An antibody Fv against an Alteromonadales carrier domain

The target is a carrier domain-containing protein from Alteromonadales, or possibly one domain of it. Its site combines helical surface with neighbouring loops and is rich in acidic side chains.

Target sequence: MADFKEVYEEIVELILELKDFEEEDISAGMSFEELSLDSLDFIEMQVSMKKKFQVVIKPEVFESGEISTLSQMCDYVVSLQEEAVA

Starting Fv: VH: QVQLVQSGAEVKKPGASVKVSCKASGYDFTSQAIGWFRQAPGQGLEWIGDIDPEDGETNYNEIFKGKATMTADTSTNTAYMELSSLRSEDTAVYYCSRALSSGLFAYWGQGTLVTVSS VL: DIQMTQRPDSLSASVGDRVTMSCKSSQSLYDSYYNDNSLTWYQQKPGQPPKLLIYWASARASGVPDRFSGSGSGTDFTFTISSLQPEDIATYYCQNNLNLPLTFGQGTKVEIK

Predicted starting complex, target first:
């Protein structure tokens, strides 16, 4: 099971591949808007999280604004793994 | 939905002990730490400590070492905090809270009032 | 231990006013791994447990209205309510979430005139 730190590292790596940021430009509290993420980036994130962590993220999670920051995303991915263990 | 339900209010004499319970539901109890906090009447919040229910590992605020003892029972999904040698200044509302994986305390019990009076 | 000092201890304002309060820490709350400040703001209404509003100094928790915001870095932080509403009557606490022991400011009580 991946922890918060492991999920954070993978998502930051993905953002660096998708967007024109340096690692030092990314912080845990940044919103998806501040990270300039669009609908195609969210699709990439869903695919990556399924491949890497075997979790399925429904697209309405991004649309509703319930998860809107990097830190929230990491907590959410960890929580989805915990549901699988229950 | 994550819920933390605490035991009811207690009235105790100085020198006694009290054990407050915090029953968790709606998530895997062993997955995240349970924190304990104190709030004296009209005062701010103090962190007492936290416990990892999976292995029983604890962190205590130094000012509560020897006063508070935290335990967890994974068979009942219940965390406990025992206060010993109660004094009048231990009168407070005691909260349990479940951490997120990030270490943020986002889910809180309703609080348990412990009153210590002669 | 990281000491947290809030100002003012209390304030009174009218509905619709912009309300600000400060939180100062005795040591920097900057976390170099996450490139962010580990400072949390809670709201607590009488008879209720604390409610998480702001984390990482400026990120709003899920479901928290836009009128609540946080800013600052290092040792100096500010919490703002852009347009005070009657339901915002509460005490607000900042909390060091960087290092153990976790420590809170003494709170800022907000009341309506």

Binder residues carry the prefix VH or VL and are numbered sequentially along each chain; unprefixed residues belong to the target. Initially, VH faces F4, D75, V78 and E82, while VL reaches the first helix, the loop around A28 and the stretch from E66 to Q72. All structures and binding effects here are computed, not measured. Each variant is compared with the parent sequence, the best design up to that point.

1. VL Y34→L, in CDR-L1, is predicted to weaken binding greatly. The tyrosine lies against F4, Y8 and A28 and shares a backbone hydrogen bond with A28. The variant cannot be placed reliably, but leucine plausibly lacks the broad, flat surface that suits this aromatic patch.

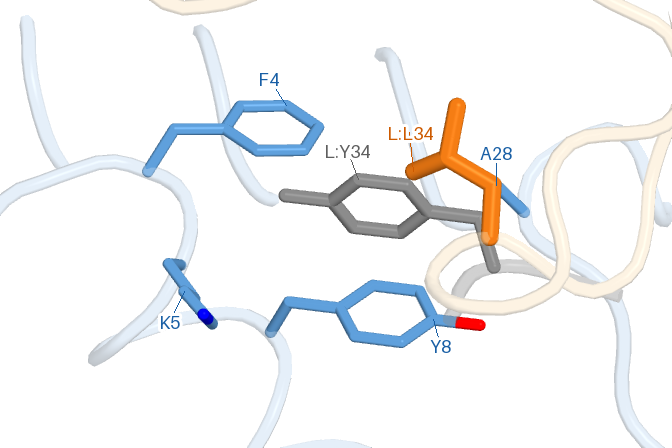
VL Y34→L on the parent pose near F4, K5, Y8 and A28, with the old side chain gray, the new one orange and target residues blue. The close-ups each come from a single predicted structure, whose polar contacts are dashed; the text goes by what most predictions agree on, which may be fewer bonds.

2. With VL N35→K/VL S38→A, both in CDR-L1, computed binding goes up, and this becomes the parent sequence. Lysine gives up asparagine's hydrogen bonds to the E24 and I26 backbone and rests against E24 and S27, where positive charge may suit the acidic surroundings. VL Y33 also gains contact with Y8. VL position 38 makes no consistent contact either way, but the swaps' contributions cannot be separated.

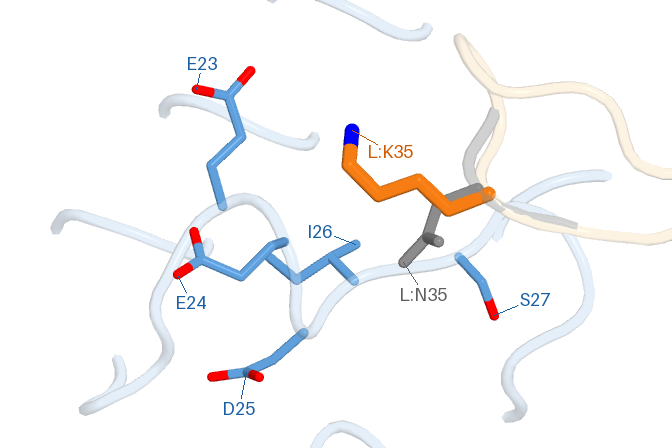
VL N35→K beside target residues E23 to S27.

3. The predicted effect of VH D28→F/VH Q32→K, in CDR-H1, is negative. Phenylalanine reaches E82 and A86, where aspartate had no lasting contact, and lysine turns a hydrogen bond with E82 into a salt bridge. These apparent gains do not explain the decline.

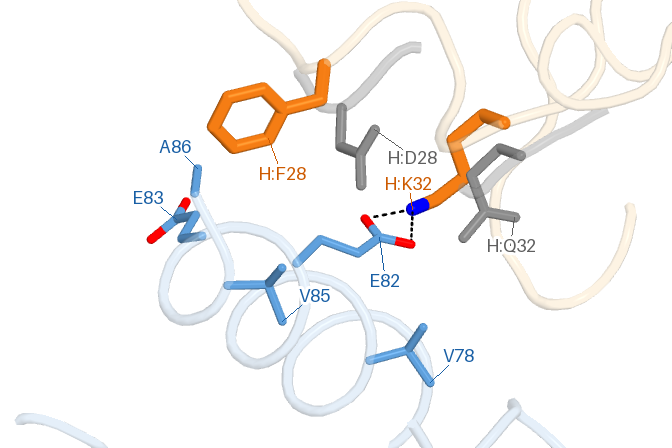
VH D28→F/VH Q32→K with V78, E82, E83, V85 and A86.

4. VL A59→I, in CDR-L2, makes the modelled interface deteriorate sharply. Alanine only grazes G29 and T69, and the variant has no dependable pose. There may be too little room here for a branched side chain.

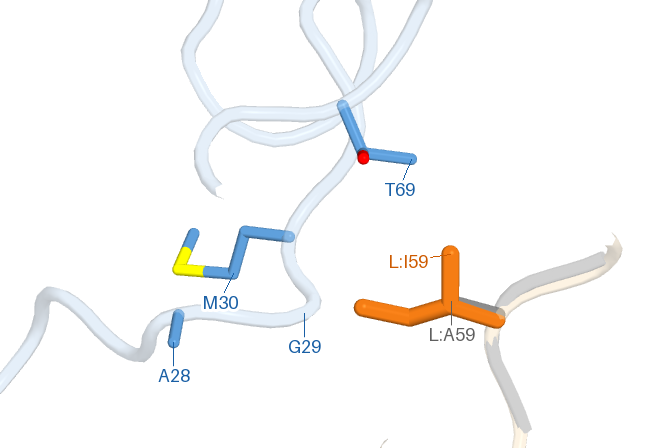
VL A59→I on the parent pose near A28, G29, M30 and T69.

5. Computed binding falls steeply with VL Y34→W/VL R60→D. In the parent sequence, the tyrosine covers F4, Y8 and A28, and the CDR-L2 arginine hydrogen-bonds to Q72 through its backbone. The variant's placement is uncertain; the larger ring, added negative charge near an acidic target, or both could be responsible.

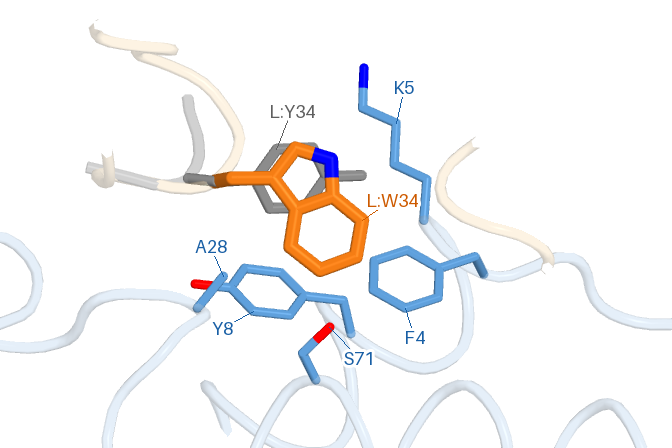
VL Y34→W on the parent pose among F4, K5, Y8, A28 and S71.

6. VH G26→V/VH S102→Y has a strongly negative predicted effect. The CDR-H1 glycine has no regular target partner, whereas the CDR-H3 serine touches F4 and hydrogen-bonds to D75 through both backbone and side chain. That makes the serine swap the likelier cause, though this pair yields no trustworthy structure to confirm it.

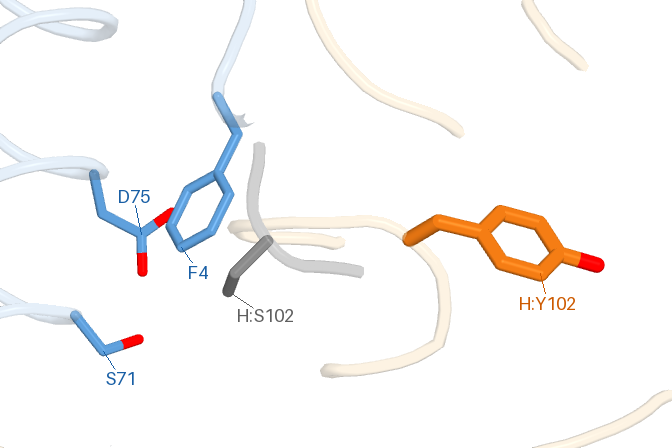
VH S102→Y on the parent pose near F4, S71 and D75.

7. VH S102→Y alone is also predicted to weaken binding greatly. Tyrosine keeps none of serine's contacts, and neighbouring VH S101 loses its hold on D75 and V78. New contacts from VL Y55 to S71, Q72 and D75 do not compensate. The ring probably cannot fit where the small hydroxyl side chain meets D75.

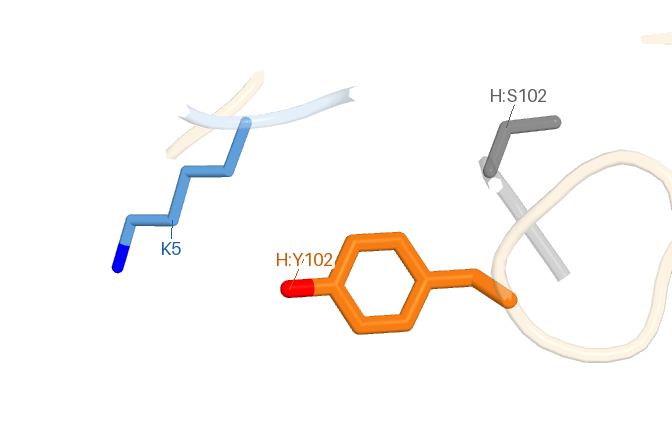
VH S102→Y near K5, with the parent binder laid onto the variant's pose.

8. VL Y34→K sends computed binding far down. No reliable pose emerges. A flexible, charged chain is presumably a poor replacement for a ring against F4, Y8 and A28, particularly with K5 nearby.

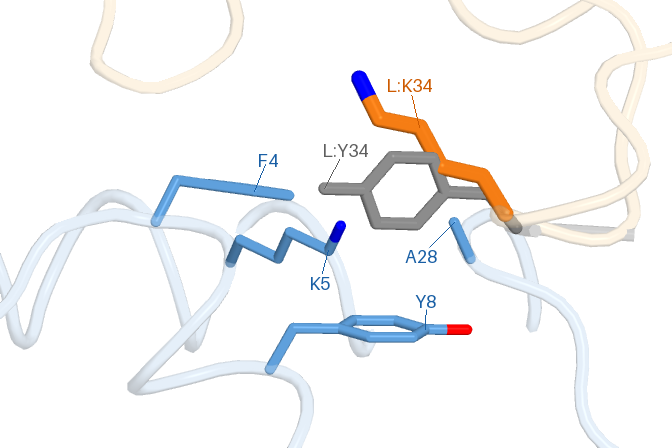
VL Y34→K on the parent pose with F4, K5, Y8 and A28.

9. The modelled interface deteriorates with VL Y33→E/VL S62→K. In CDR-L1, glutamate forms a salt bridge with K5 but loses tyrosine's packing against Y8 and E9, and puts a like charge beside E9, formerly a hydrogen-bond partner. In CDR-L2, lysine trades a hydrogen bond to the E66 backbone for a salt bridge with that residue. Lost contacts and repulsion may outweigh the new ion pairs.

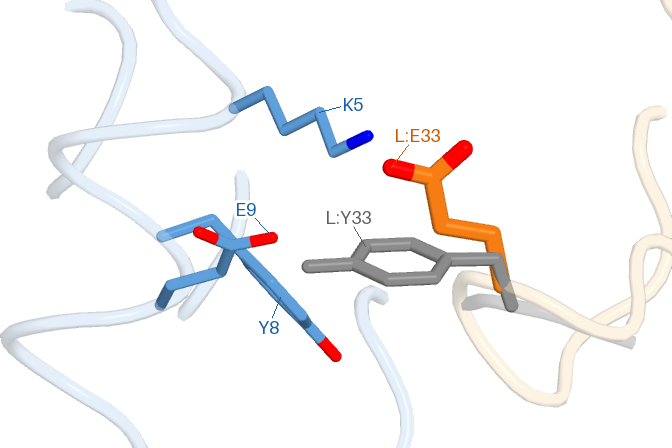
VL Y33→E beside K5, Y8 and E9.

10. For VH S102→F, the predicted effect is large and negative. Phenylalanine cannot supply serine's side-chain hydrogen bond to D75, and the complex is not modelled with confidence. Since tyrosine fares similarly despite its hydroxyl, bulk is a likely shared problem.

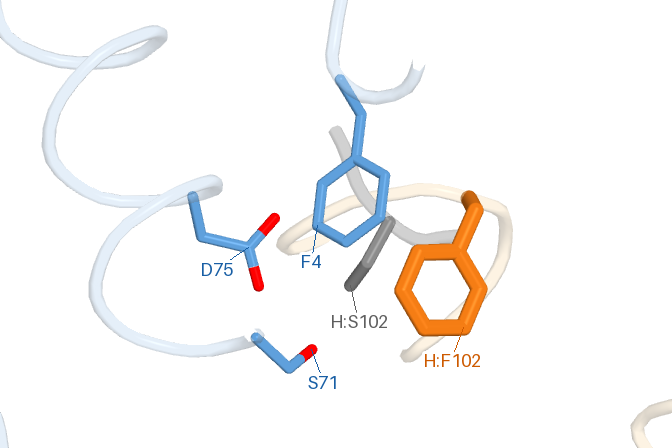
VH S102→F on the parent pose near F4, S71 and D75.

11. VH S102→N/VL K35→N is predicted to weaken binding severely. The swaps remove the serine that holds D75 and the lysine lying along E24 and S27, leaving the pose unresolved. Asparagine at VL position 35 is compatible with the starting pose, which suggests, without proving, that even a modest polar replacement for VH S102 is costly.

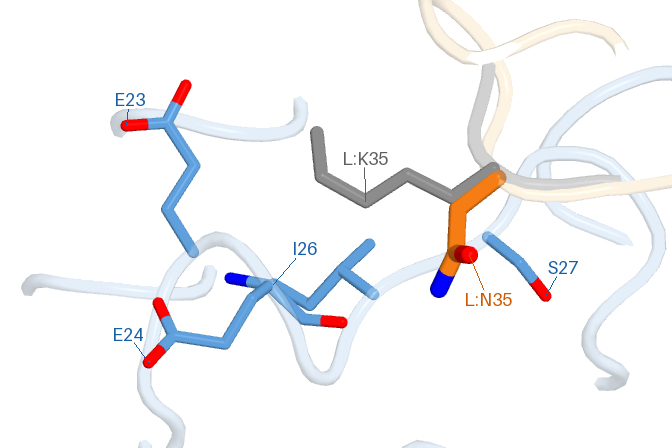
VL K35→N on the parent pose near E23, E24, I26 and S27.

12. Computed binding drops sharply with VL D36→Q, in CDR-L1. Aspartate sits against S27 and hydrogen-bonds to it and to the G29 backbone; glutamine merely brushes S27, G29 and M30. The short carboxylate appears to match this loop's hydrogen-bond donors, despite the target's overall negative charge.

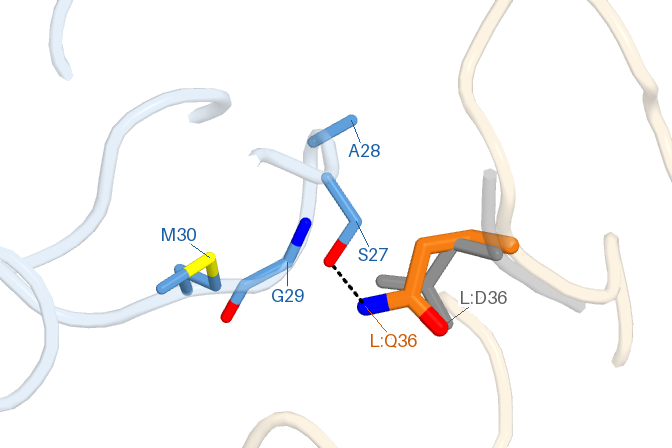
VL D36→Q with S27, A28, G29 and M30.

13. With VL Y34→N, the modelled interface deteriorates greatly. The Fv adopts a different pose, in which asparagine has left F4, Y8 and A28 and only skims K51. This suggests that the tyrosine helps set the orientation of the whole binder.

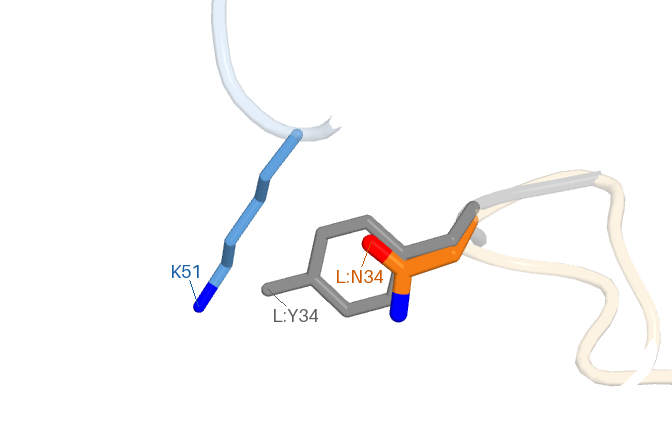
VL Y34→N near K51, with the parent binder laid onto the variant's pose.

14. VL Y34→S likewise has a strongly negative predicted effect. Serine could in principle keep the backbone hydrogen bond to A28, yet no convincing pose results. A hydroxyl without the ring seems insufficient against F4 and Y8.

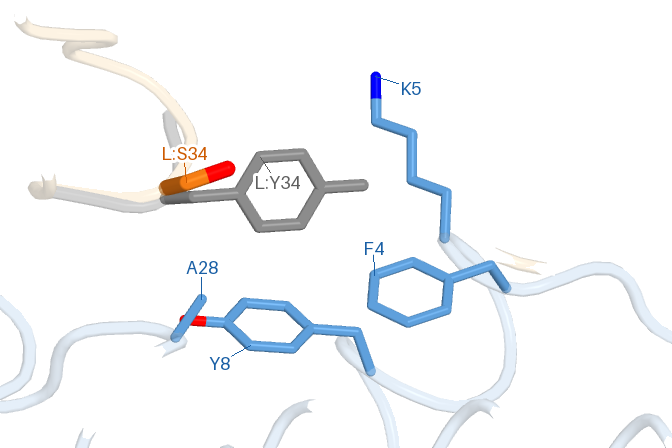
VL Y34→S on the parent pose with F4, K5, Y8 and A28.

15. VL K35→N/VL L98→V lowers computed binding. Asparagine recovers its hydrogen bonds to the E24 and I26 backbone, but lysine's packing against E24 disappears, as does the contact between VL Y33 and Y8. VL position 98, in CDR-L3, has no steady partner before or after. The result is consistent with a preference for lysine, although the second swap could act indirectly.

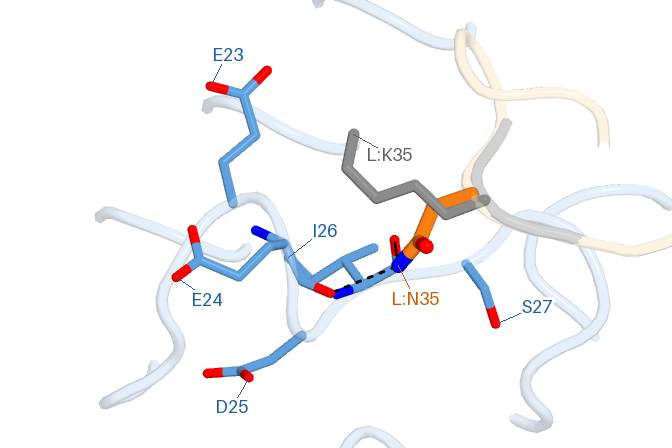
VL K35→N beside target residues E23 to S27.

16. VL A61→Y, in CDR-L2, is predicted to strengthen binding and joins the parent sequence. Tyrosine, like alanine, makes only glancing contact with Q72. However, Q72 now hydrogen-bonds to VL S62 instead of VL Y55, so the benefit may come from a local rearrangement.

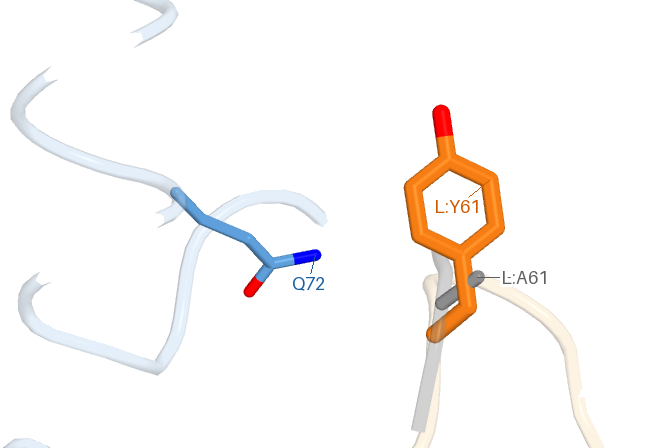
VL A61→Y beside Q72.

17. The framework swap VL Y55→R brings computed binding down steeply. Tyrosine hydrogen-bonds to T69 and leans on Q72, whereas arginine reaches F4 and S71 and forms a salt bridge with D75. The VL R60 backbone gains a hydrogen bond to Q72, but VH S101 loses its contacts with D75 and V78. Arginine may be competing with CDR-H3 for the same carboxylate.

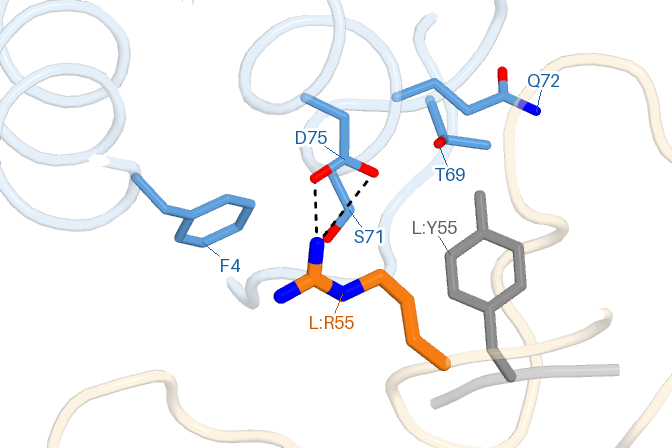
VL Y55→R among F4, T69, S71, Q72 and D75.

The best design is variant 16, which carries VL N35→K/VL S38→A/VL A61→Y. Its interface is modelled with confidence, and its predicted binding is much stronger than that of the starting Fv.

Final Fv: VH: QVQLVQSGAEVKKPGASVKVSCKASGYDFTSQAIGWFRQAPGQGLEWIGDIDPEDGETNYNEIFKGKATMTADTSTNTAYMELSSLRSEDTAVYYCSRALSSGLFAYWGQGTLVTVSS VL: DIQMTQRPDSLSASVGDRVTMSCKSSQSLYDSYYKDNALTWYQQKPGQPPKLLIYWASARYSGVPDRFSGSGSGTDFTFTISSLQPEDIATYYCQNNLNLPLTFGQGTKVEIK

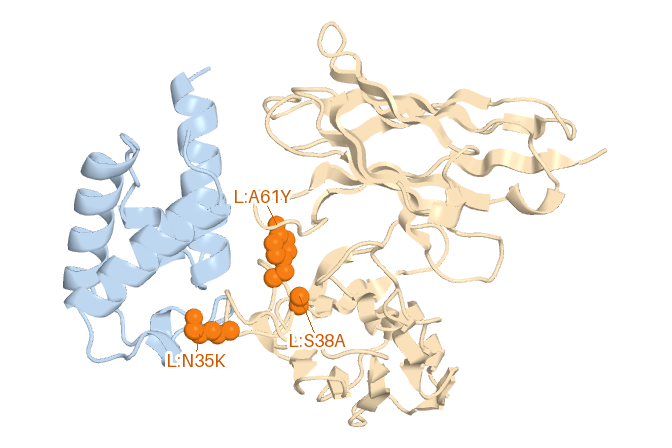
The final complex, with the target pale blue, the binder pale orange and side chains that differ from the start as orange spheres.

Against this target, the predictions favor tyrosine at VL position 34 to cover F4, Y8 and A28, a short carboxylate at VL position 36 for the S27 to G29 loop, and small hydroxyl side chains at VH positions 101 and 102 to hold D75, though only the latter is varied. VL Y55 suits T69 and Q72, and VL Y33 spans K5, Y8 and E9. Around this core, VL W56 meets A28, G29 and S71, VL S62 bonds to E66 and Q72, and VH S31 and VH Q32 offer neutral hydrogen bonds to E82.

The predicted gains leave that core intact: lysine at VL position 35 together with alanine at VL position 38, and tyrosine at VL position 61. The models disfavor bulk at VH position 102 or VL position 59, replacement of VL Y34 or VL D36, and probably negative charge beside E9. A new salt bridge is no guarantee on this acidic surface, since each variant that gains one also gives up existing hydrogen bonds and is predicted to bind more weakly.